The target is a putative restriction endonuclease domain-containing protein from unclassified Synechococcus.

Target sequence: MVRLSAKPLTLEEFLQQPEAQPASEFIEGEIIQKPMPQGKHSLLQGELTSFINANLKPKRLGWAFPELRCTFAGYAIVPDISVIAWDRIPVDEDGTIQNLIPFCPDWMIEILSPDQNQVKLVKKILIGLAHGCQMGWIVAPEERLVFAYPAGQQPTVHEDPQELIPVPAFAQGIQLTVETLFGWMRVRADESGKHSGDAQAGHSPNPSPSGAQ

Starting minibinder sequence: MTPEERKQARERIIKKLKIGFIIFVANQLRAFEQFQKDYGNVPQEVVDAFEEFMMSSKKAFHKLMRLIKALP

The two are predicted to dock like this:
């Protein structure tokens, strides 16, 4: 016997509740609290956000946002990284970003943690793909692979270290191999003498107008 | 088999099983969503049973992963 303990919440009712820490999502009437991020998750989230921004912002192609709440079609989701094409970023008349993001991002990235609920992660990606997302990623740090989910297609698995990971069309300038992505997790793996002065692992150089590289 | 070879074997099967499970989940979710669209107004009991199936599958998968990781 299935027991319903209360009327289903609406999105509007969810949004009026006190905000949770870690953030909560709203999916098909259910409130889902995100797990507390740990070292690998936080490191990759920060490094990947910075890398995408270094590649997209100078060309005005898009912007990557960590932990951004997006509300659409009765859902409230908070992808680990949301990437929004430049012309879709909601701004006020003075060009300042708006707080409300009332649509699904163009590219969603989810980073697996140990014991993560993969069913809920996949569901979140599929919801986004059904509502305008062009590409979803599931990044698996323990296995050193990425699932790339293009809209309308089956996912592909990318695990060869030298393989380029597929990106959505608006971000086609990005070139990121599997080994570069997961290499960011090595905080001190190279203690042999490549100390200060080498390109920092996990940091994309900010390409200034001088073409620093 | 050496201890290092056993470790590599465990890592290979864990990777294969995780890949397969994520694909399985995607396929099940897409199939059930299509069924809901085609059938219309699917009774809540059926929806709940599907969700129980997915959660039970996740629990079984995680248990299997823990047992393989614990092998010598």
């Amino acid at each position: 016997m299935v027991r319903l303990s209360a009327k289903p919440l609406t999105l509007e009712e969810f949004l009026q509740q006190p905000e949770a820490q870690p953030a909560s999502e709203f999916i098909e009437g259910e409130i889902i609290q995100k797990p507390m991020p740990q070292g690998k998750h936080s490191l990759l989230q920060g490094e990947l956000t910075s890398f995408i921004n270094a590649n997209l912002k100078p060309k005005r192609l898009g912007w990557a946002f960590p932990e951004l709440r997006c509300t659409f079609a009765g859902y409230a989701i908070v992808p680990d990284i949301s990437v929004i094409a430049w012309d879709r970023i909601p701004v006020d008349e003075d060009g300042t970003i708006q707080n409300l993001i009332p649509f699904c991002p163009d590219w969603m990235i989810e980073i697996l943690s140990p014991d993560q609920n993969q069913v809920k992660l996949v569901k979140k990606i599929l919801i986004g793909l059904a509502h305008g997302c062009q590409m979803g990623w599931i990044v698996a740090p323990e296995e050193r692979l990425v699932f790339a989910y293009p809209a309308g297609q089956q996912p592909t698995v990318h695990e060869d270290p030298q393989e380029l990971i597929p990106v959505p069309a608006f971000a086609q300038g990005i070139q990121l191999t599997v080994e570069t992505l997961f290499g960011w997790m090595r905080v001190r793996a190279d203690e042999s003498g490549k100390h200060s002065g080498d390109a920092q692992a996990g940091h994309s150089p900010n390409p200034s107008p001088s073409g620093a590289q | 088999m050496t201890p290092e070879e056993r470790k590599q074997a465990r890592e290979r099967i864990i990777k294969k099983l995780k890949i397969g499970f994520i694909i399985f989940v995607a396929n099940q979710l897409r199939a059930f969503e299509q069924f809901q669209k085609d059938y219309g107004n699917v009774p809540q009991e059926v929806v709940d049973a599907f969700e129980e199936f997915m959660m039970s599958s996740k629990k079984a998968f995680h248990k299997l992963m823990r047992l393989i990781k614990a092998l010598p």

All structures and binding outcomes here are computed predictions, not measurements.

## Trial 1: I22V

If the starting design acquires I22V, which way does binding move?

Downward, the model predicts. Ile22, on the binder's first helix, rests against target Gln118 and Phe147. Valine, one carbon shorter, keeps only Phe147, which suggests that this position needs more reach.

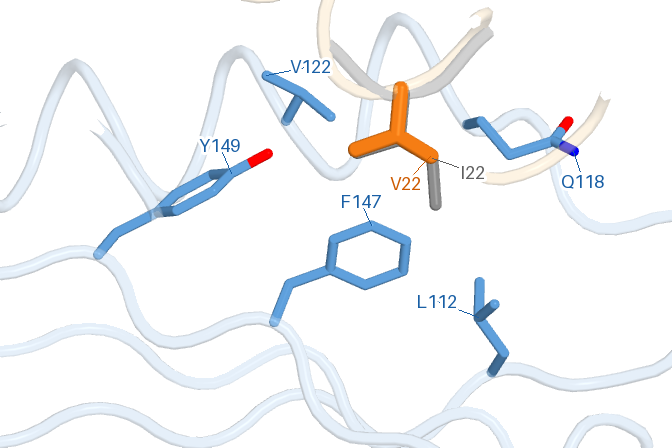
I22V near target Gln118 and Phe147, with the old side chain gray, the new one orange and target residues blue. In every panel, a dashed line is a polar contact in that particular model; the text goes by what most predictions agree on, which may be fewer bonds.

## Trial 2: K15Y and H62R

Are K15Y and H62R together neutral for binding?

No, they are predicted to be very harmful. Binder Lys15 forms a salt bridge with target Glu159, while His62, on the binder's second helix, hydrogen-bonds to target Gln118. Tyrosine cannot replace that charge, but the variant has no reliable bound structure and neither mutation can be blamed alone.

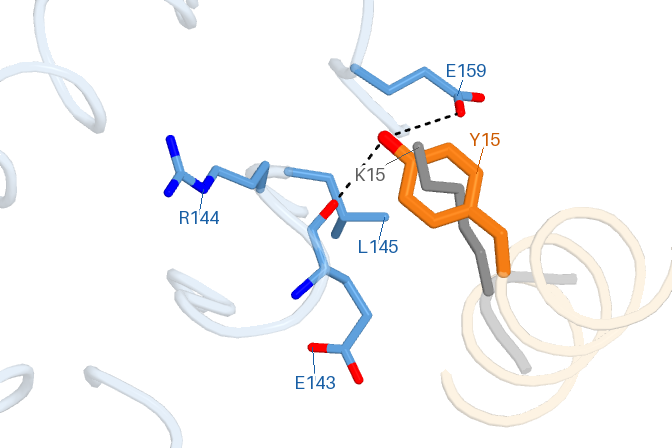
K15Y near target Glu143, Leu145 and Glu159.

## Trial 3: I19T and E33D

Is I19T with E33D a gain, a loss or neutral?

A large predicted loss, with no dependable placement on the target. Binder Ile19 covers target Leu145, Phe147 and Val157, whereas binder Glu33 makes no lasting contact. Putting a small, polar threonine on that hydrophobic patch is the likelier cause, though it is not tested alone.

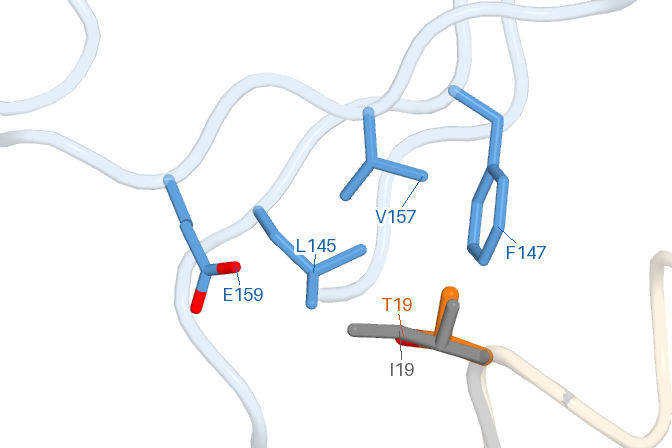
I19T overlaid on the earlier design's pose, near target Leu145, Phe147 and Val157.

## Trial 4: K15R

In which direction does K15R shift affinity?

Neither; predicted affinity is about the same. Arginine keeps the salt bridge to target Glu159 and trades lysine's packing against target Glu143 and Leu145 for a hydrogen bond to the Glu143 backbone. Either positive side chain seems to serve, and the binder keeps Lys15.

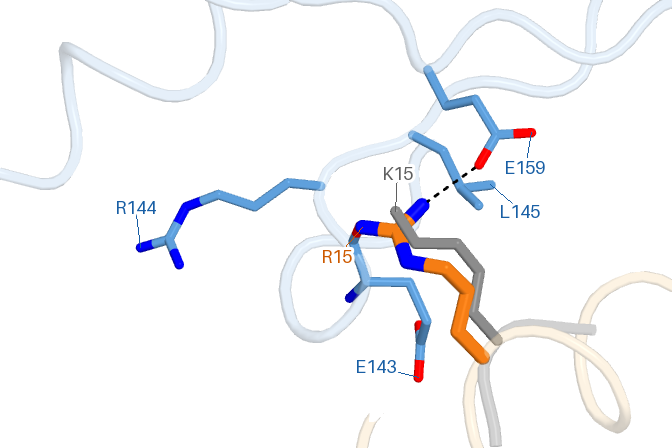
K15R beside target Glu143, Leu145 and Glu159.

## Trial 5: A26M

If the best design so far acquires A26M, where does binding go?

It stays flat in the model, so the mutation is not kept. Binder Ala26 only grazes the target, while methionine reaches target Val122, Tyr149 and Pro155. Binder Arg30 also swaps a hydrogen bond to the target's Gln153 backbone for one to Tyr149. The added packing brings no clear benefit.

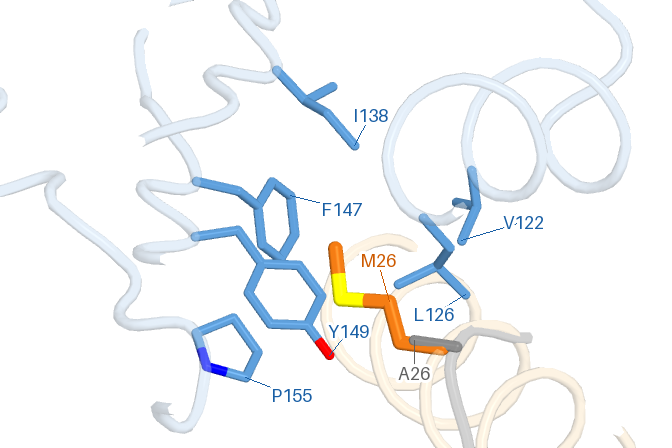
A26M among target Val122, Tyr149 and Pro155.

## Trial 6: I22F

Is I22F a neutral mutation?

No, it is predicted to weaken binding. Phenylalanine keeps isoleucine's contacts with target Gln118 and Phe147 and adds Leu112, Val122 and Ile138, but binder Arg30 loses its hydrogen bond to target Gln154. The rigid ring may be too bulky here: touching more residues need not mean fitting better.

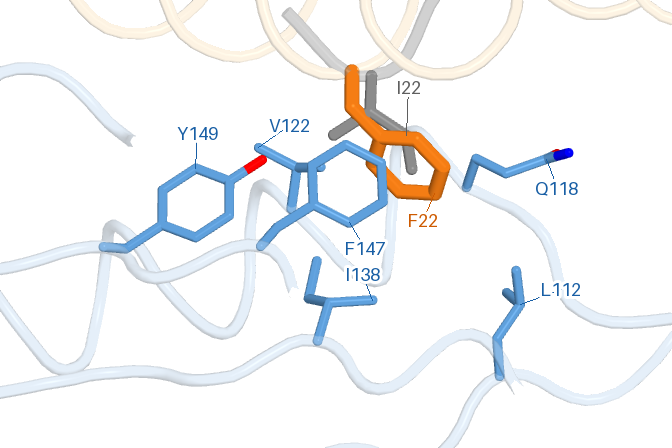
I22F among target Leu112, Gln118, Val122, Ile138 and Phe147.

## Trial 7: V25T and H62Y

Does V25T with H62Y count as a gain, a loss or neutral?

A large computed loss, and the bound arrangement becomes uncertain. Binder Val25 lies against target Val119 and Val122, where threonine's hydroxyl may be costly to bury. Tyrosine might also crowd target Gln118, the partner of binder His62. The two effects cannot be separated.

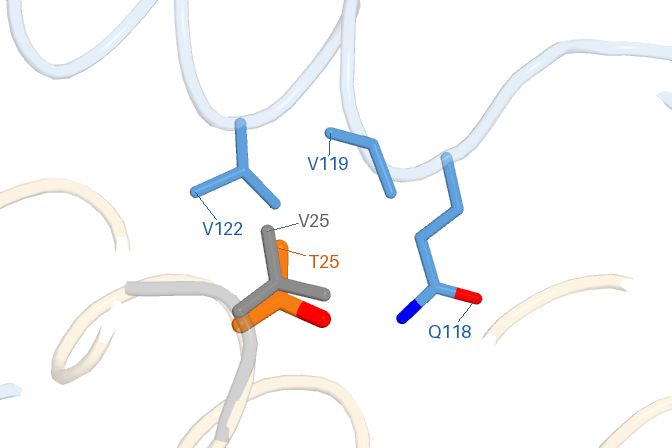
V25T near target Gln118, Val119 and Val122.

## Trial 8: K18Y and F21S

Which way do K18Y and F21S together shift affinity?

Neither way, by prediction, so the starting design stands. Tyrosine still touches target Glu143 but lacks the salt bridge that binder Lys18 makes there, and binder Lys15 loses its packing against that glutamate. Serine hydrogen-bonds to target Gln118, which binder Phe21 only brushes. These changes may cancel, or each may matter little.

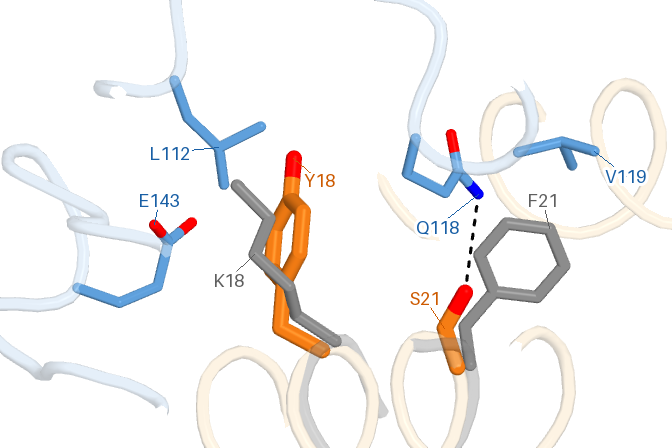
K18Y and F21S near target Gln118, Val119 and Glu143.

## Trial 9: H62N

If the best design so far acquires H62N, which way does binding move?

Upward, the model predicts, and H62N is carried forward. Asparagine keeps the hydrogen bond to target Gln118 without histidine's packing against it, while binder Arg30 loses its bond to target Gln154. A smaller polar side chain may fit more easily, but the contacts alone do not explain the gain.

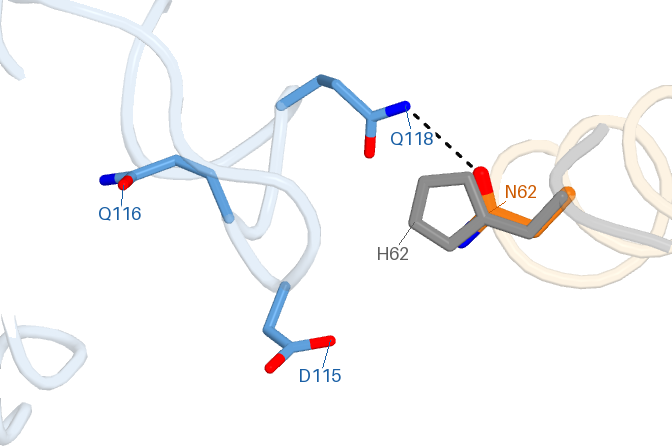
H62N beside target Asp115, Gln116 and Gln118.

## Trial 10: K15M and M54W

Is the pair K15M and M54W neutral for binding?

No, it is predicted to be strongly detrimental, and no trustworthy complex emerges. Methionine removes the charge that pairs with target Glu159, and tryptophan adds bulk where binder Met54 meets target Val119. Either or both could be responsible.

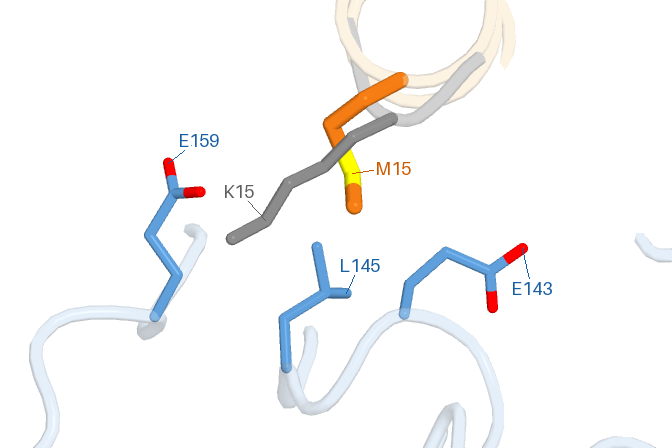
K15M near target Glu143, Leu145 and Glu159.

## Trial 11: K15A

Is K15A a gain, a loss or neutral?

A large predicted loss. Alanine gives up lysine's salt bridge to target Glu159 and its packing against Leu145, merely skimming Glu143. Farther away, binder Met55 loses contact with target Val119, and binder Asn62 loses its bond to target Gln118. Since arginine is tolerated, length and positive charge probably matter here.

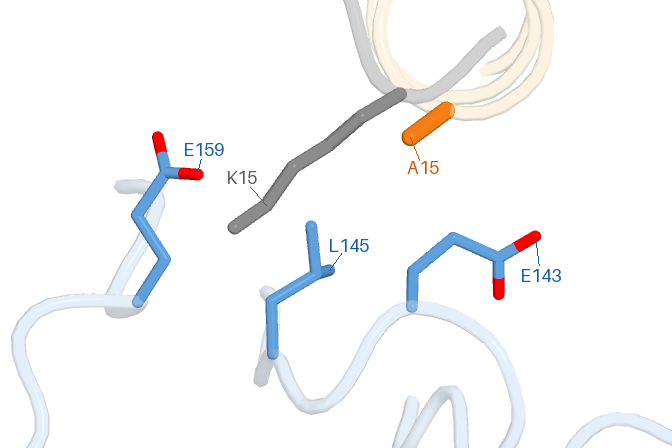
K15A near target Glu143, Leu145 and Glu159.

## Trial 12: I19R

In which direction does I19R shift affinity?

Downward; predicted affinity drops sharply. Arginine still touches target Phe147 and Val157 and adds a salt bridge to Glu159, but loses Leu145. Binder Arg30 regains its bond to target Gln154, while binder Met55 leaves target Val119. The new polar contacts apparently cannot repay the cost of placing a charge on a hydrophobic patch.

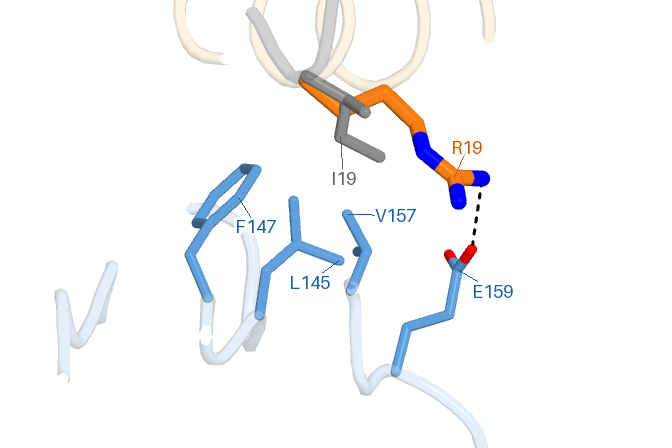
I19R against target Leu145, Phe147, Val157 and Glu159.

## Trial 13: R30G

If the best design so far takes on R30G, where does binding go?

Downward, in the model. Binder Arg30 leans on target Leu126, which glycine scarcely reaches, and binder Met55 again loses target Val119. Lost packing is a plausible cause, and glycine's flexibility may also loosen the first helix.

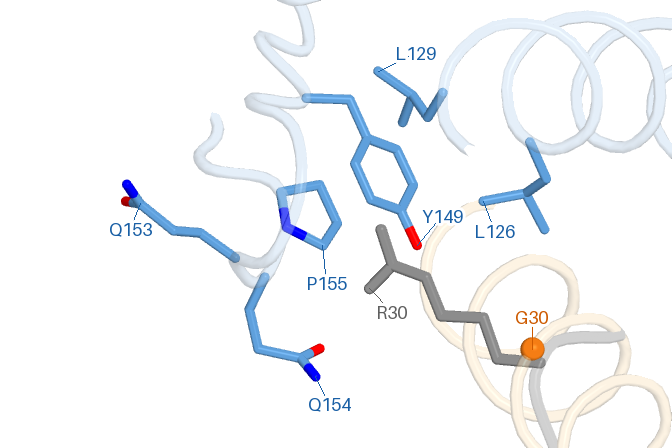
R30G near target Leu126, Gln153 and Gln154.

## Trial 14: N27G and L29R

Are N27G and L29R together neutral?

No, predicted binding is far worse, and the model cannot place the binder reliably. Binder Asn27 hardly meets the target, but binder Leu29 nestles against target Val122, Lys123 and Leu126. Arginine would bring a positive charge to this largely hydrophobic spot beside Lys123, and glycine could weaken the helix. Neither effect is isolated.

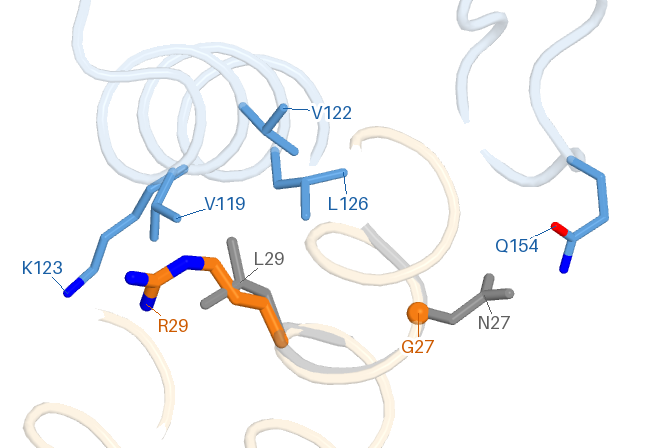
L29R and N27G overlaid on the earlier design's pose, near target Val122, Lys123, Leu126 and Gln154.

## Trial 15: K58D

Does K58D count as a gain, a loss or neutral?

A large predicted gain, so K58D joins H62N. Aspartate keeps lysine's contacts with target Asn117 and Val119 and adds hydrogen bonds to both the backbone and side chain of Gln118. That residue starts a target helix, where exposed backbone NH groups suit a short, negative side chain, which probably explains the gain.

Elsewhere, binder Lys18 and Phe21 engage target Gln118, Lys18 also meets target Leu145, and binder Glu51 no longer sits close to the like-charged target Glu28.

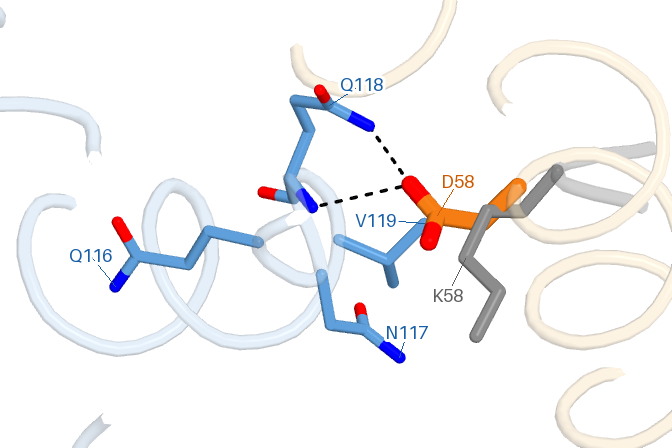
K58D beside target Asn117, Gln118 and Val119.

## Trial 16: I22M and A26Y

Which way do I22M and A26Y together shift affinity?

Upward; predicted affinity rises, and both are kept. Binder Met22 retains target Gln118 and Phe147 and exchanges Val122 for Ile138. Where binder Ala26 packs only against target Tyr149, tyrosine also covers Val122, Leu126 and Pro155. Binder Asp58 gains a hydrogen bond to the target's Val119 backbone, while binder Lys18 loses its salt bridge to target Glu143. A flexible chain beside a broad ring may fill this surface better, but neither mutation earns the credit alone.

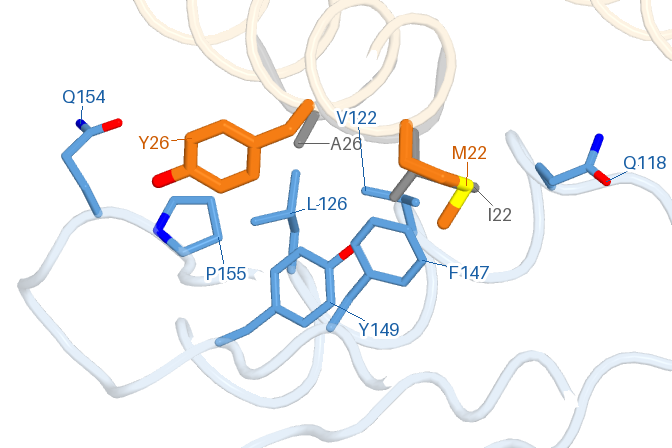
I22M and A26Y among target Gln118, Val122, Leu126, Phe147, Tyr149 and Pro155.

## What the target wants

The best design overall carries I22M, A26Y, K58D and H62N, and is predicted to bind far better than the start.

Final sequence: MTPEERKQARERIIKKLKIGFMIFVYNQLRAFEQFQKDYGNVPQEVVDAFEEFMMSSDKAFNKLMRLIKALP

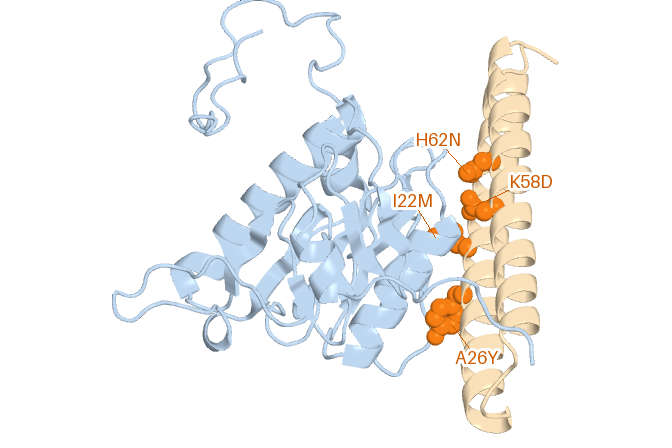
The final complex, with the target pale blue, the binder pale orange and side chains that differ from the start as orange spheres.

On the binder's first helix, the predictions favor a hydrophobic stripe. Ile19 and Met22 cover the target's strands, Val25 and Leu29 meet its helix, and Tyr26 spans both. Fit seems to outweigh size, since valine and phenylalanine both do worse than isoleucine at binder position 22. The predictions also favor keeping binder Arg30 against target Leu126, and a long, positive side chain at binder position 15, although its salt bridge to target Glu159 is not among the final contacts.

On the second helix, they favor short polar side chains around target Gln118: aspartate at position 58 above all, and asparagine at 62. Around these, binder Met54 and Met55 cover target Val119, while binder Glu51, Arg66 and Lys69 pair with target Lys123, Asp115 and Glu143, respectively.

The predictions argue against trimming binder position 15 or 30 and against arginine at 19. Less certainly, because the evidence comes from paired mutations, they also disfavor polar side chains at 19, 25 and 29 and bulkier ones at 54 and 62.